# Sequence changes in a minibinder against a bacterial aspartate kinase

The target was a sequence from a candidate-phylum bacterium annotated as aspartate kinase, possibly one domain of the enzyme.

Target sequence: MKIRLRNKISRVVLKGVKDRPGIAAKIFTTLGEHGFGIENISETGLSRGRADISFTILDRDLEEVVSLLKTRIASYGAEEVKVDRDVVEIMIRGKDANRPGMAGKVFAILGGLGINIEMITTALNTLTMVIQRNRADEALKALNRRFGDSS

Starting binder, the first template: SRKKFKPVAYKVKLPDGSVRTQYFMLRVDSPNAQEFERLFKRARRGEYSPETEARMLELVERIEENGDGSSNQLFAAIAALNQ

All structures here were computed, and the effect of each replacement was judged from how a structure prediction model scored the interface; nothing was measured.

## 1. Tyr23Trp

The Tyr23Trp mutant is predicted to bind about as well as the template, which was therefore kept. Residue 23 lies on the binder's second strand. Its tyrosine packed on Ala24, Ala25 and Phe28 of a target helix, and its side chain hydrogen-bonded to the backbone of Ala25. Tryptophan kept the packing and reached the target's Ile41, but the hydrogen bond was gone, and the binder's Met25 lost its contact with Phe28. The larger aromatic surface probably offset the lost polar contact.

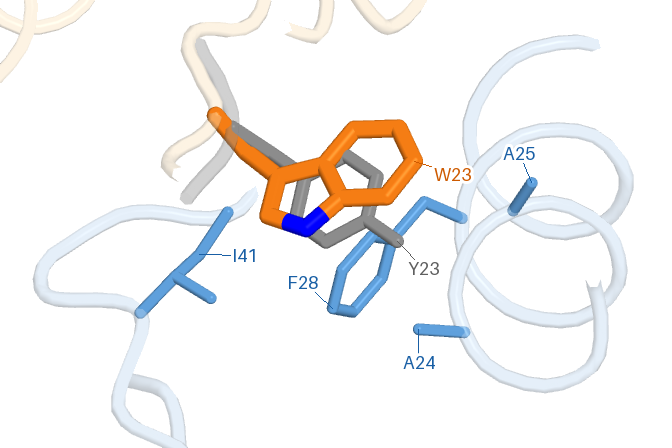
Close-up of Tyr23Trp, with the old side chain in gray, the new one in orange and target residues Ala24, Ala25, Phe28 and Ile41 in blue. These views use one predicted model apiece and draw its polar contacts as dashes; the text goes by what most predictions agree on, which may be fewer bonds.

## 2. Phe75Met

Replacing Phe75 with methionine is predicted to be tolerated, with no real change in affinity, and the template stayed as it was. The residue sits on the binder's third helix, facing a target strand and the loop beside it. Phenylalanine packed on Leu124 and Thr126 of the target; methionine packed on Leu124 alone. Both side chains are hydrophobic, which may be why the narrower contact cost so little.

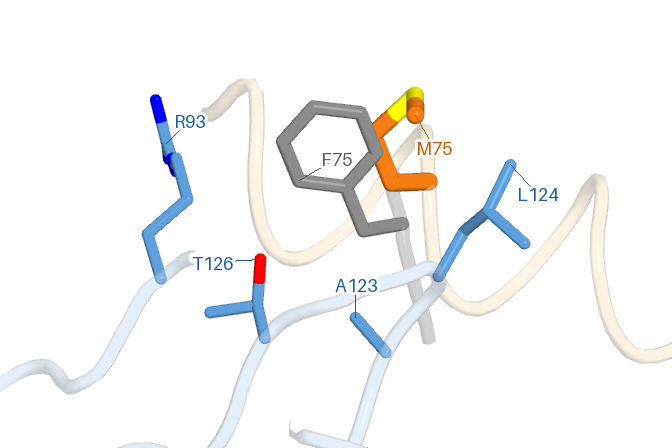
Close-up of Phe75Met with target residues Arg93, Ala123, Leu124 and Thr126.

## 3. Arg20Gln

Arg20Gln is predicted to be damaging, so Arg20 was retained. This position is on the binder's second strand, at the margin of the interface. Arginine made only slight contact with the target's Glu43, and glutamine did much the same. Elsewhere, the binder's Phe5 lost its packing on the target's Gly35. The contacts alone hardly account for the drop, but glutamine is uncharged, so a favorable attraction between Arg20 and the acidic Glu43 may have been lost.

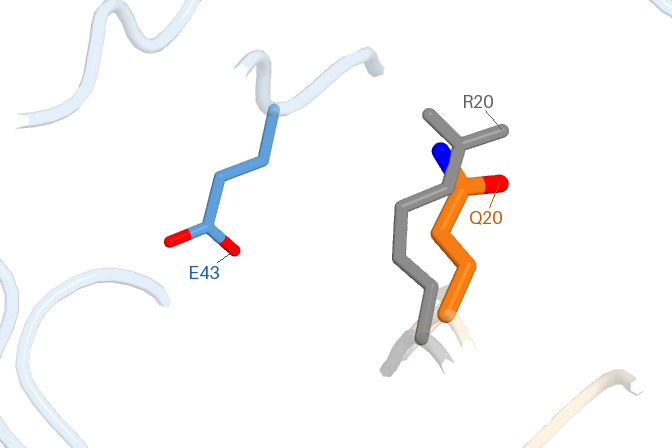
Close-up of Arg20Gln with target residue Glu43.

## 4. Phe75Trp

With tryptophan at position 75, the mutant ranks higher than the template and replaced it. Phenylalanine had packed on the target's Leu124 and Thr126. Tryptophan touched Arg93, Ala123, Leu124 and Thr126, though each only lightly. Larger changes appeared nearby at the start of the same helix. Ser71 gained hydrogen bonds to the target's Glu39 from both its backbone and its side chain, and the backbone of Asn72 gained another. In exchange, the side chain of Gln73 lost its hydrogen bond to the backbone of Ile38. The gain may therefore owe more to these new polar contacts with Glu39 than to the tryptophan's own light touch.

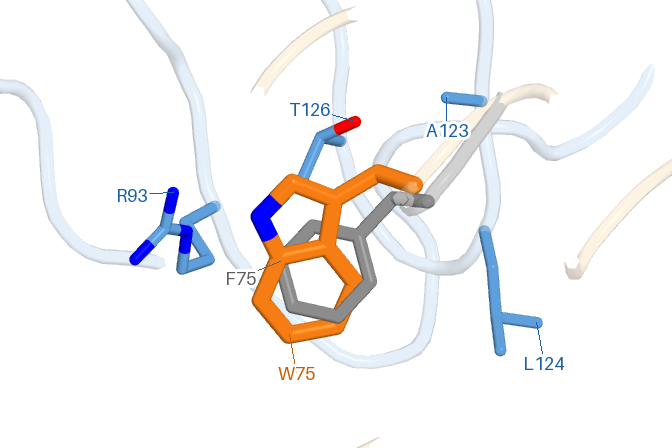
Close-up of Phe75Trp with target residues Arg93, Ala123, Leu124 and Thr126.

## 5. Pro7Glu

Predicted affinity falls sharply with Pro7Glu, and the template, now carrying Trp75, was unchanged. Pro7 is on the binder's first strand, where it packed on Phe28 and Thr29 of a target helix. The mutant's placement on the target could not be predicted with confidence, so its contacts cannot be read. A likely reason for the loss is that glutamate put a negative charge where a compact, nonpolar side chain had rested against the aromatic Phe28.

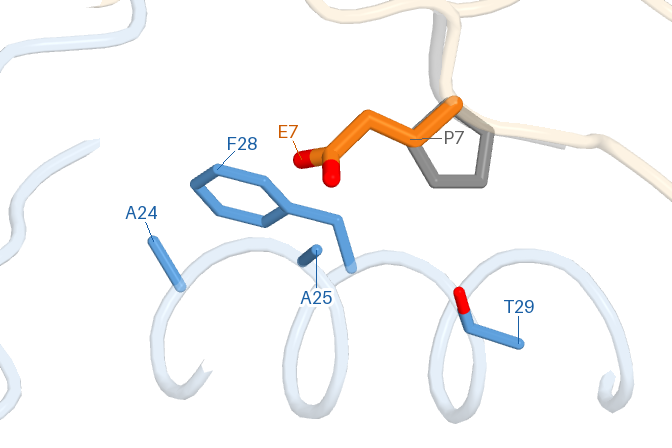
Close-up of Pro7Glu, the mutant laid onto the earlier design's pose, with target residues Ala24, Ala25, Phe28 and Thr29.

## 6. Gln73Gly

Gln73Gly is predicted to bind worse, and Gln73 stayed in the template. The residue is on the third helix, where its side chain packed on the target's Asn40 and Ile41. Glycine has no side chain to do this, although its backbone formed a hydrogen bond to Glu39. Neighboring binder residues also shifted. The side chain of Ser70 hydrogen-bonded to the backbone of Ile38, and Asn72 both packed on and hydrogen-bonded to Thr128, while Ser71 lost its side-chain hydrogen bond to Glu39. These new contacts evidently did not make up for what was lost, most plausibly the side-chain packing at position 73.

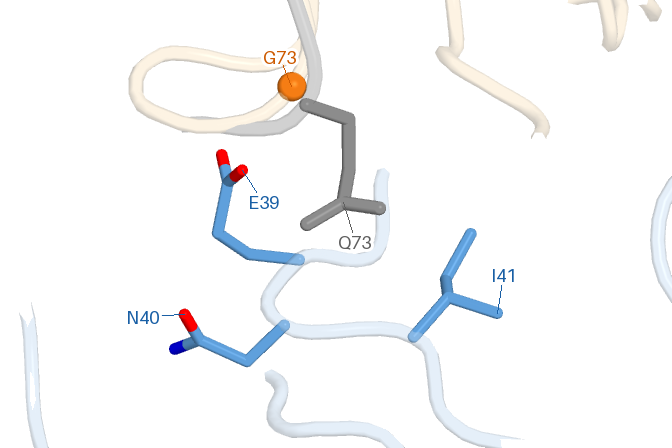
Close-up of Gln73Gly with target residues Glu39, Asn40 and Ile41.

## 7. Ile78Val

Shortening Ile78 to valine is predicted to be damaging, and the template was kept. Ile78, also on the third helix, packed on the target's Leu124. Valine is one carbon smaller and only grazed that leucine. The side chain of Gln73 gained a hydrogen bond to the backbone of Ile41, yet the mutant still ranked lower. The simplest inference is that the contact with Leu124 depends on the bulk of isoleucine.

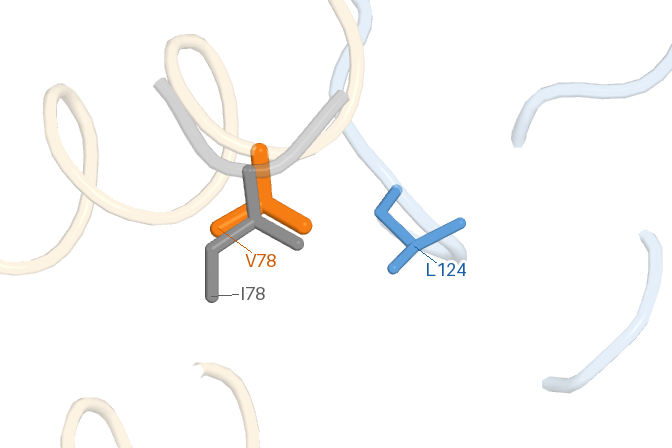
Close-up of Ile78Val with target residue Leu124.

## 8. Phe5His

The Phe5His mutant ranks level with the template, which was not replaced. Phe5 is on the first strand, where its backbone paired with the backbone of the target's Gly32 and its ring packed on Gly32, Gly35, Phe36 and Gly37. Histidine kept the backbone hydrogen bond but packed only on Gly32. Other contacts changed too: the binder's Arg2 formed a salt bridge with the target's Asp61, and the side chain of Gln73 hydrogen-bonded to the backbone of Ile41, while Met25 lost its packing on Ile38. The new polar contacts may have balanced the lost hydrophobic ones.

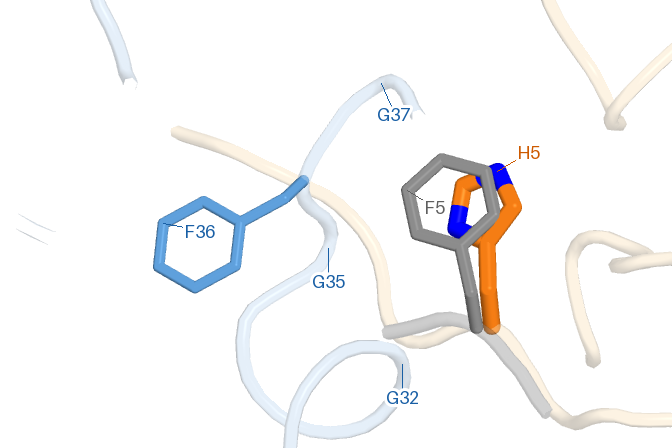
Close-up of Phe5His with target residues Gly32, Gly35, Phe36 and Gly37.

## 9. Trp75Arg

Trp75Arg is predicted to be strongly advantageous, and the mutant became the new template. The light contacts of tryptophan with Arg93, Ala123, Leu124 and Thr126 gave way to packing on Thr126 and a backbone-to-backbone hydrogen bond with Leu124. The new arginine also lay near the target's Arg93, a pairing of like charges that would not be expected to help by itself. On the binder's second helix, however, Glu61 now formed a salt bridge with Arg93, and Glu53 packed on Leu124. The backbone of Gln73 gained a hydrogen bond to Glu39, while the side chain of Ser71 lost one. The improvement probably reflects this wider set of polar contacts, including an acidic partner for Arg93, rather than the arginine side chain alone.

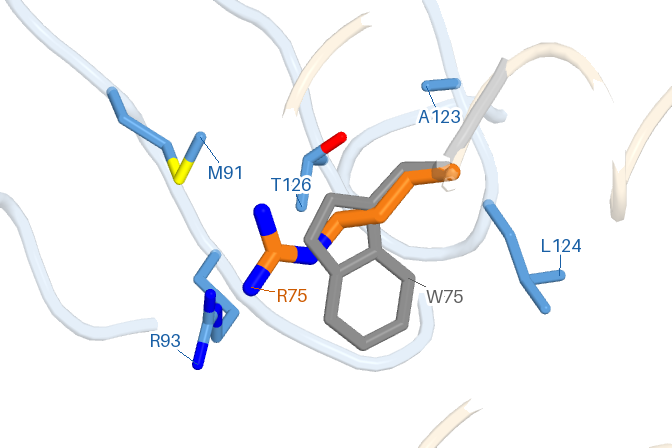
Close-up of Trp75Arg with target residues Met91, Arg93, Ala123, Leu124 and Thr126.

## 10. Ala79Asn

Predicted affinity is essentially unchanged by Ala79Asn, and the template kept its alanine. Ala79 lies further along the third helix and packed on the target's Ala123 and Leu124. Asparagine maintained both contacts and added a hydrogen bond to the target's Asn98. That extra bond brought no visible benefit, perhaps because polar groups at such a surface can bond to water just as well.

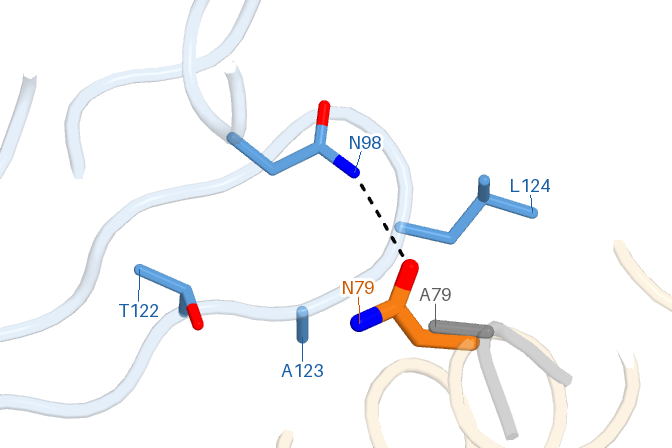
Close-up of Ala79Asn with target residues Asn98, Thr122, Ala123 and Leu124.

## 11. Tyr23Trp + Gln73Asn

The double mutant Tyr23Trp + Gln73Asn is predicted to bind better than the template, and both replacements were carried forward. At position 23, tryptophan packed on the same three target residues as tyrosine had: Ala24, Ala25 and Phe28. At position 73, glutamine had packed on Asn40 and Ile41 while its backbone hydrogen-bonded to Glu39. Asparagine kept the packing, and its side chain hydrogen-bonded to the backbones of Asn40 and Ile41 instead. Met25 also gained packing on Ile41, and Ser71 regained its side-chain hydrogen bond to Glu39. Tyr23Trp alone had made no difference in the starting design, which hints that Asn73 mattered more, but the background had since changed and the two were not separated here.

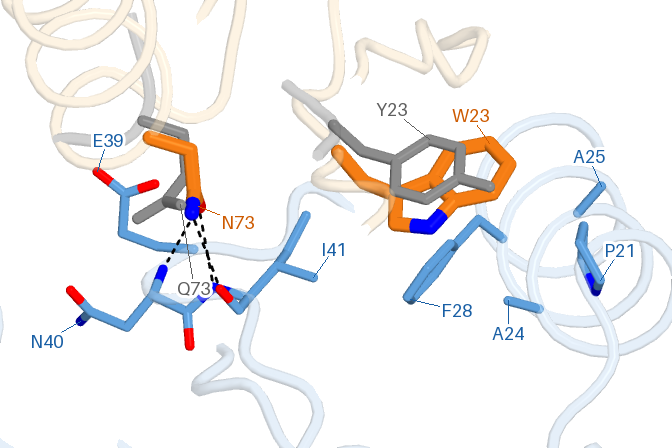
Close-up of Tyr23Trp + Gln73Asn with target residues Pro21, Ala24, Ala25, Phe28, Glu39, Asn40 and Ile41.

## 12. Arg2Tyr

Arg2Tyr is predicted to be severely damaging, so the template held. Arg2 sits in the loop at the start of the binder. Its side chain hydrogen-bonded to the backbone of the target's His34, packed on Gly35 and formed a salt bridge with the target's Glu64. Tyrosine made no lasting contact with the target. Further away, Met25 lost Ile41, Glu53 lost Leu124 and Glu61 lost its salt bridge with Arg93, while Ala76 gained packing on Ala123. Tyrosine has no positive charge to pair with Glu64, which probably contributed to the loss.

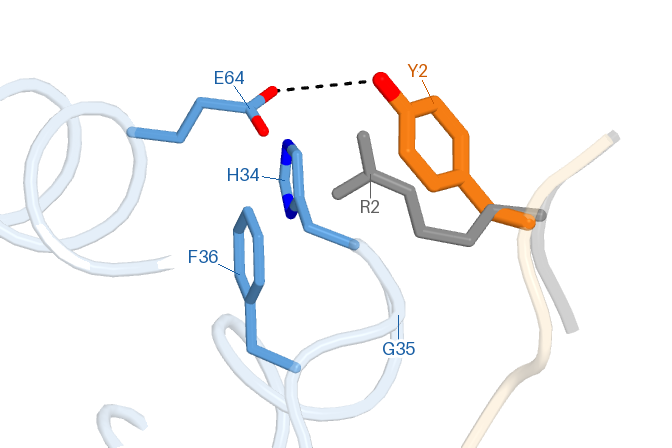
Close-up of Arg2Tyr with target residues His34, Gly35, Phe36 and Glu64.

## 13. Arg2Leu

Leucine at position 2 is likewise predicted to bind far worse, and Arg2 remained. As with tyrosine, the side chain found no stable place on the target, and the contacts with His34, Gly35 and Glu64 disappeared. The same three distant contacts of Met25, Glu53 and Glu61 were lost. Trp23 gained packing on Ile41, Ala76 gained packing on Ala123, and the side chain of Ser71 hydrogen-bonded to the backbone of Ile38, without rescuing the mutant. Leucine, too, is uncharged, consistent with a need for positive charge here.

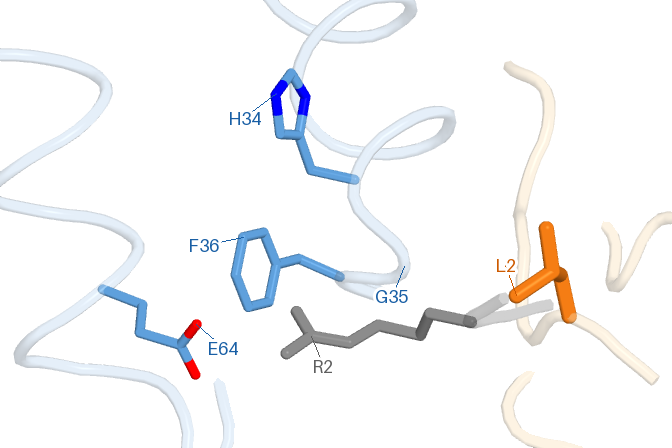
Close-up of Arg2Leu with target residues His34, Gly35, Phe36 and Glu64.

## 14. Glu64Arg

Reversing the charge at the binder's Glu64 is predicted to be tolerated, with no clear shift in affinity, and the template was left alone. This glutamate, on the second helix, formed salt bridges with the target's Arg4, Arg6 and Arg93. Arginine instead lay close to Arg4 and Arg6, like charge against like. The binder's Glu61 formed a salt bridge with Arg4 and packed on Arg93, and the side chain of Arg75 hydrogen-bonded to the backbone of Leu124. Glu61 may have partly taken over the role of Glu64.

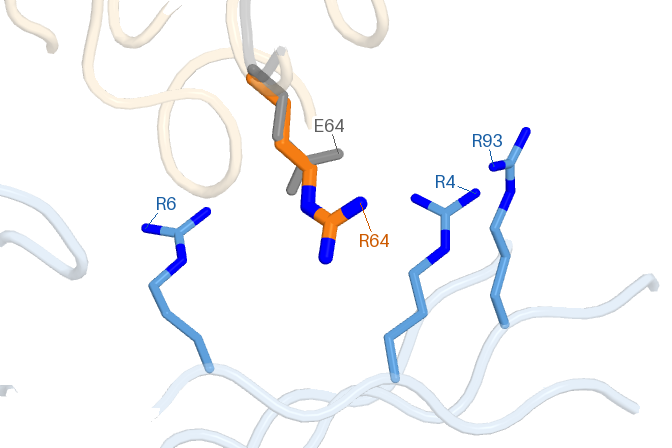
Close-up of Glu64Arg with target residues Arg4, Arg6 and Arg93.

## 15. Glu61Pro + Arg75Trp

Glu61Pro + Arg75Trp is predicted to bind far worse, and neither replacement was kept. Glu61 had formed a salt bridge with the target's Arg93; proline made no stable contact. Trp75 lightly touched Met91, Arg93, Ala123, Leu124 and Thr126, while Met25 lost Ile41 and Glu53 lost Leu124. The two effects cannot be separated, but proline commonly disrupts helices, and position 61 lies within one, so that replacement may have done much of the damage.

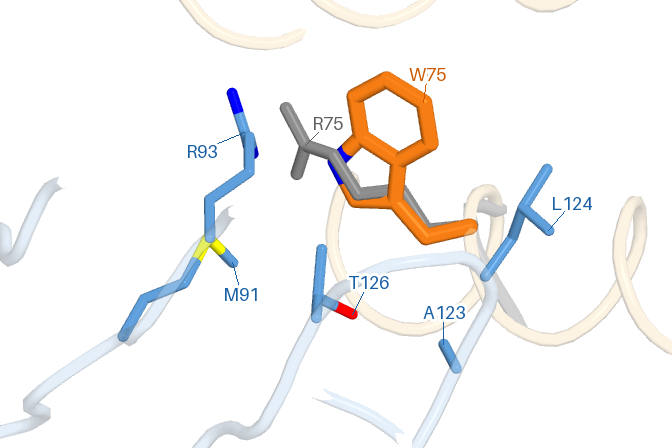
Close-up of Arg75Trp with target residues Met91, Arg93, Ala123, Leu124 and Thr126.

## 16. Arg2Lys + Glu61Ser

The Arg2Lys + Glu61Ser mutant is predicted to match the template, which was retained. Neither new side chain held a steady contact with the target: lysine gave up the arginine's contacts with His34, Gly35 and Glu64, and serine gave up the salt bridge with Arg93. The contacts therefore do not explain why affinity held. Lysine does keep the positive charge that tyrosine and leucine lacked, which may be part of the answer.

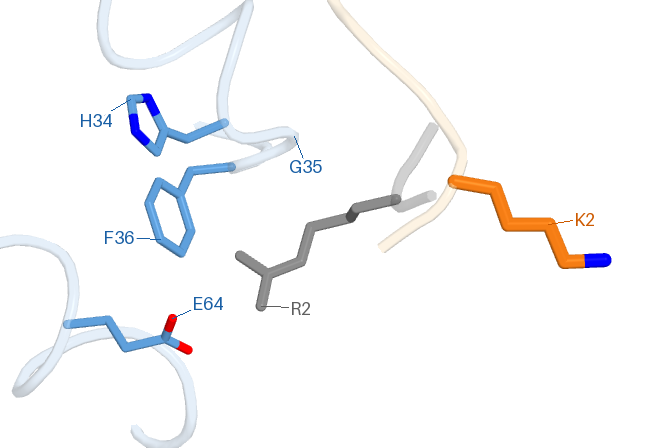
Close-up of Arg2Lys with target residues His34, Gly35, Phe36 and Glu64.

## The best design

The highest-ranked design was the Tyr23Trp + Gln73Asn mutant, which also carried Arg75 in place of the original Phe75. It is predicted to bind far better than the starting binder.

Best design: SRKKFKPVAYKVKLPDGSVRTQWFMLRVDSPNAQEFERLFKRARRGEYSPETEARMLELVERIEENGDGSSNNLRAAIAALNQ

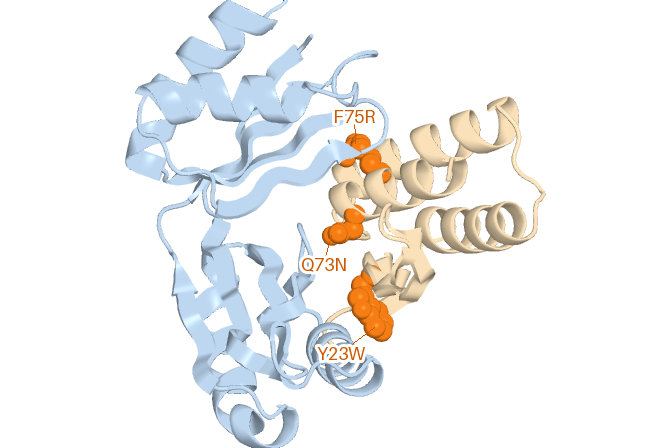
The whole final complex, with the target in pale blue, the binder in pale orange and the side chains that differ from the start as orange spheres.

## What this target wants from a binder

The predictions favor a positive charge at position 2, near the target's Glu64. Arginine is the best-supported choice; tyrosine and leucine were each severely damaging, and lysine was tolerated, though only tested alongside Glu61Ser. Arginine is also preferred over glutamine at position 20, near Glu43.

Against the target helix containing Ala24, Ala25 and Phe28, position 23 suits a large aromatic, with tyrosine and tryptophan roughly equal when compared alone. Position 7 favors the compact, nonpolar proline, and glutamate should be avoided there. At position 5, histidine matched phenylalanine, and both kept the backbone pairing with Gly32.

Around Glu39, Asn40 and Ile41, the start of the third helix should offer polar groups. Position 73 needs a side chain: glycine was worse than glutamine, and asparagine appeared in the best design, though its gain arrived together with Trp23.

Near Leu124, isoleucine is favored over valine at position 78, while alanine and asparagine did equally well at 79. Position 75 favored arginine over tryptophan, and tryptophan over phenylalanine, with methionine no better than phenylalanine. Acidic residues on the second helix can pair with the target's Arg4, Arg6 and Arg93, but no single one looks essential: Glu64Arg was tolerated, as was Glu61Ser in combination with Arg2Lys. Proline at position 61 is best avoided, with the reservation that it was tested only together with Arg75Trp.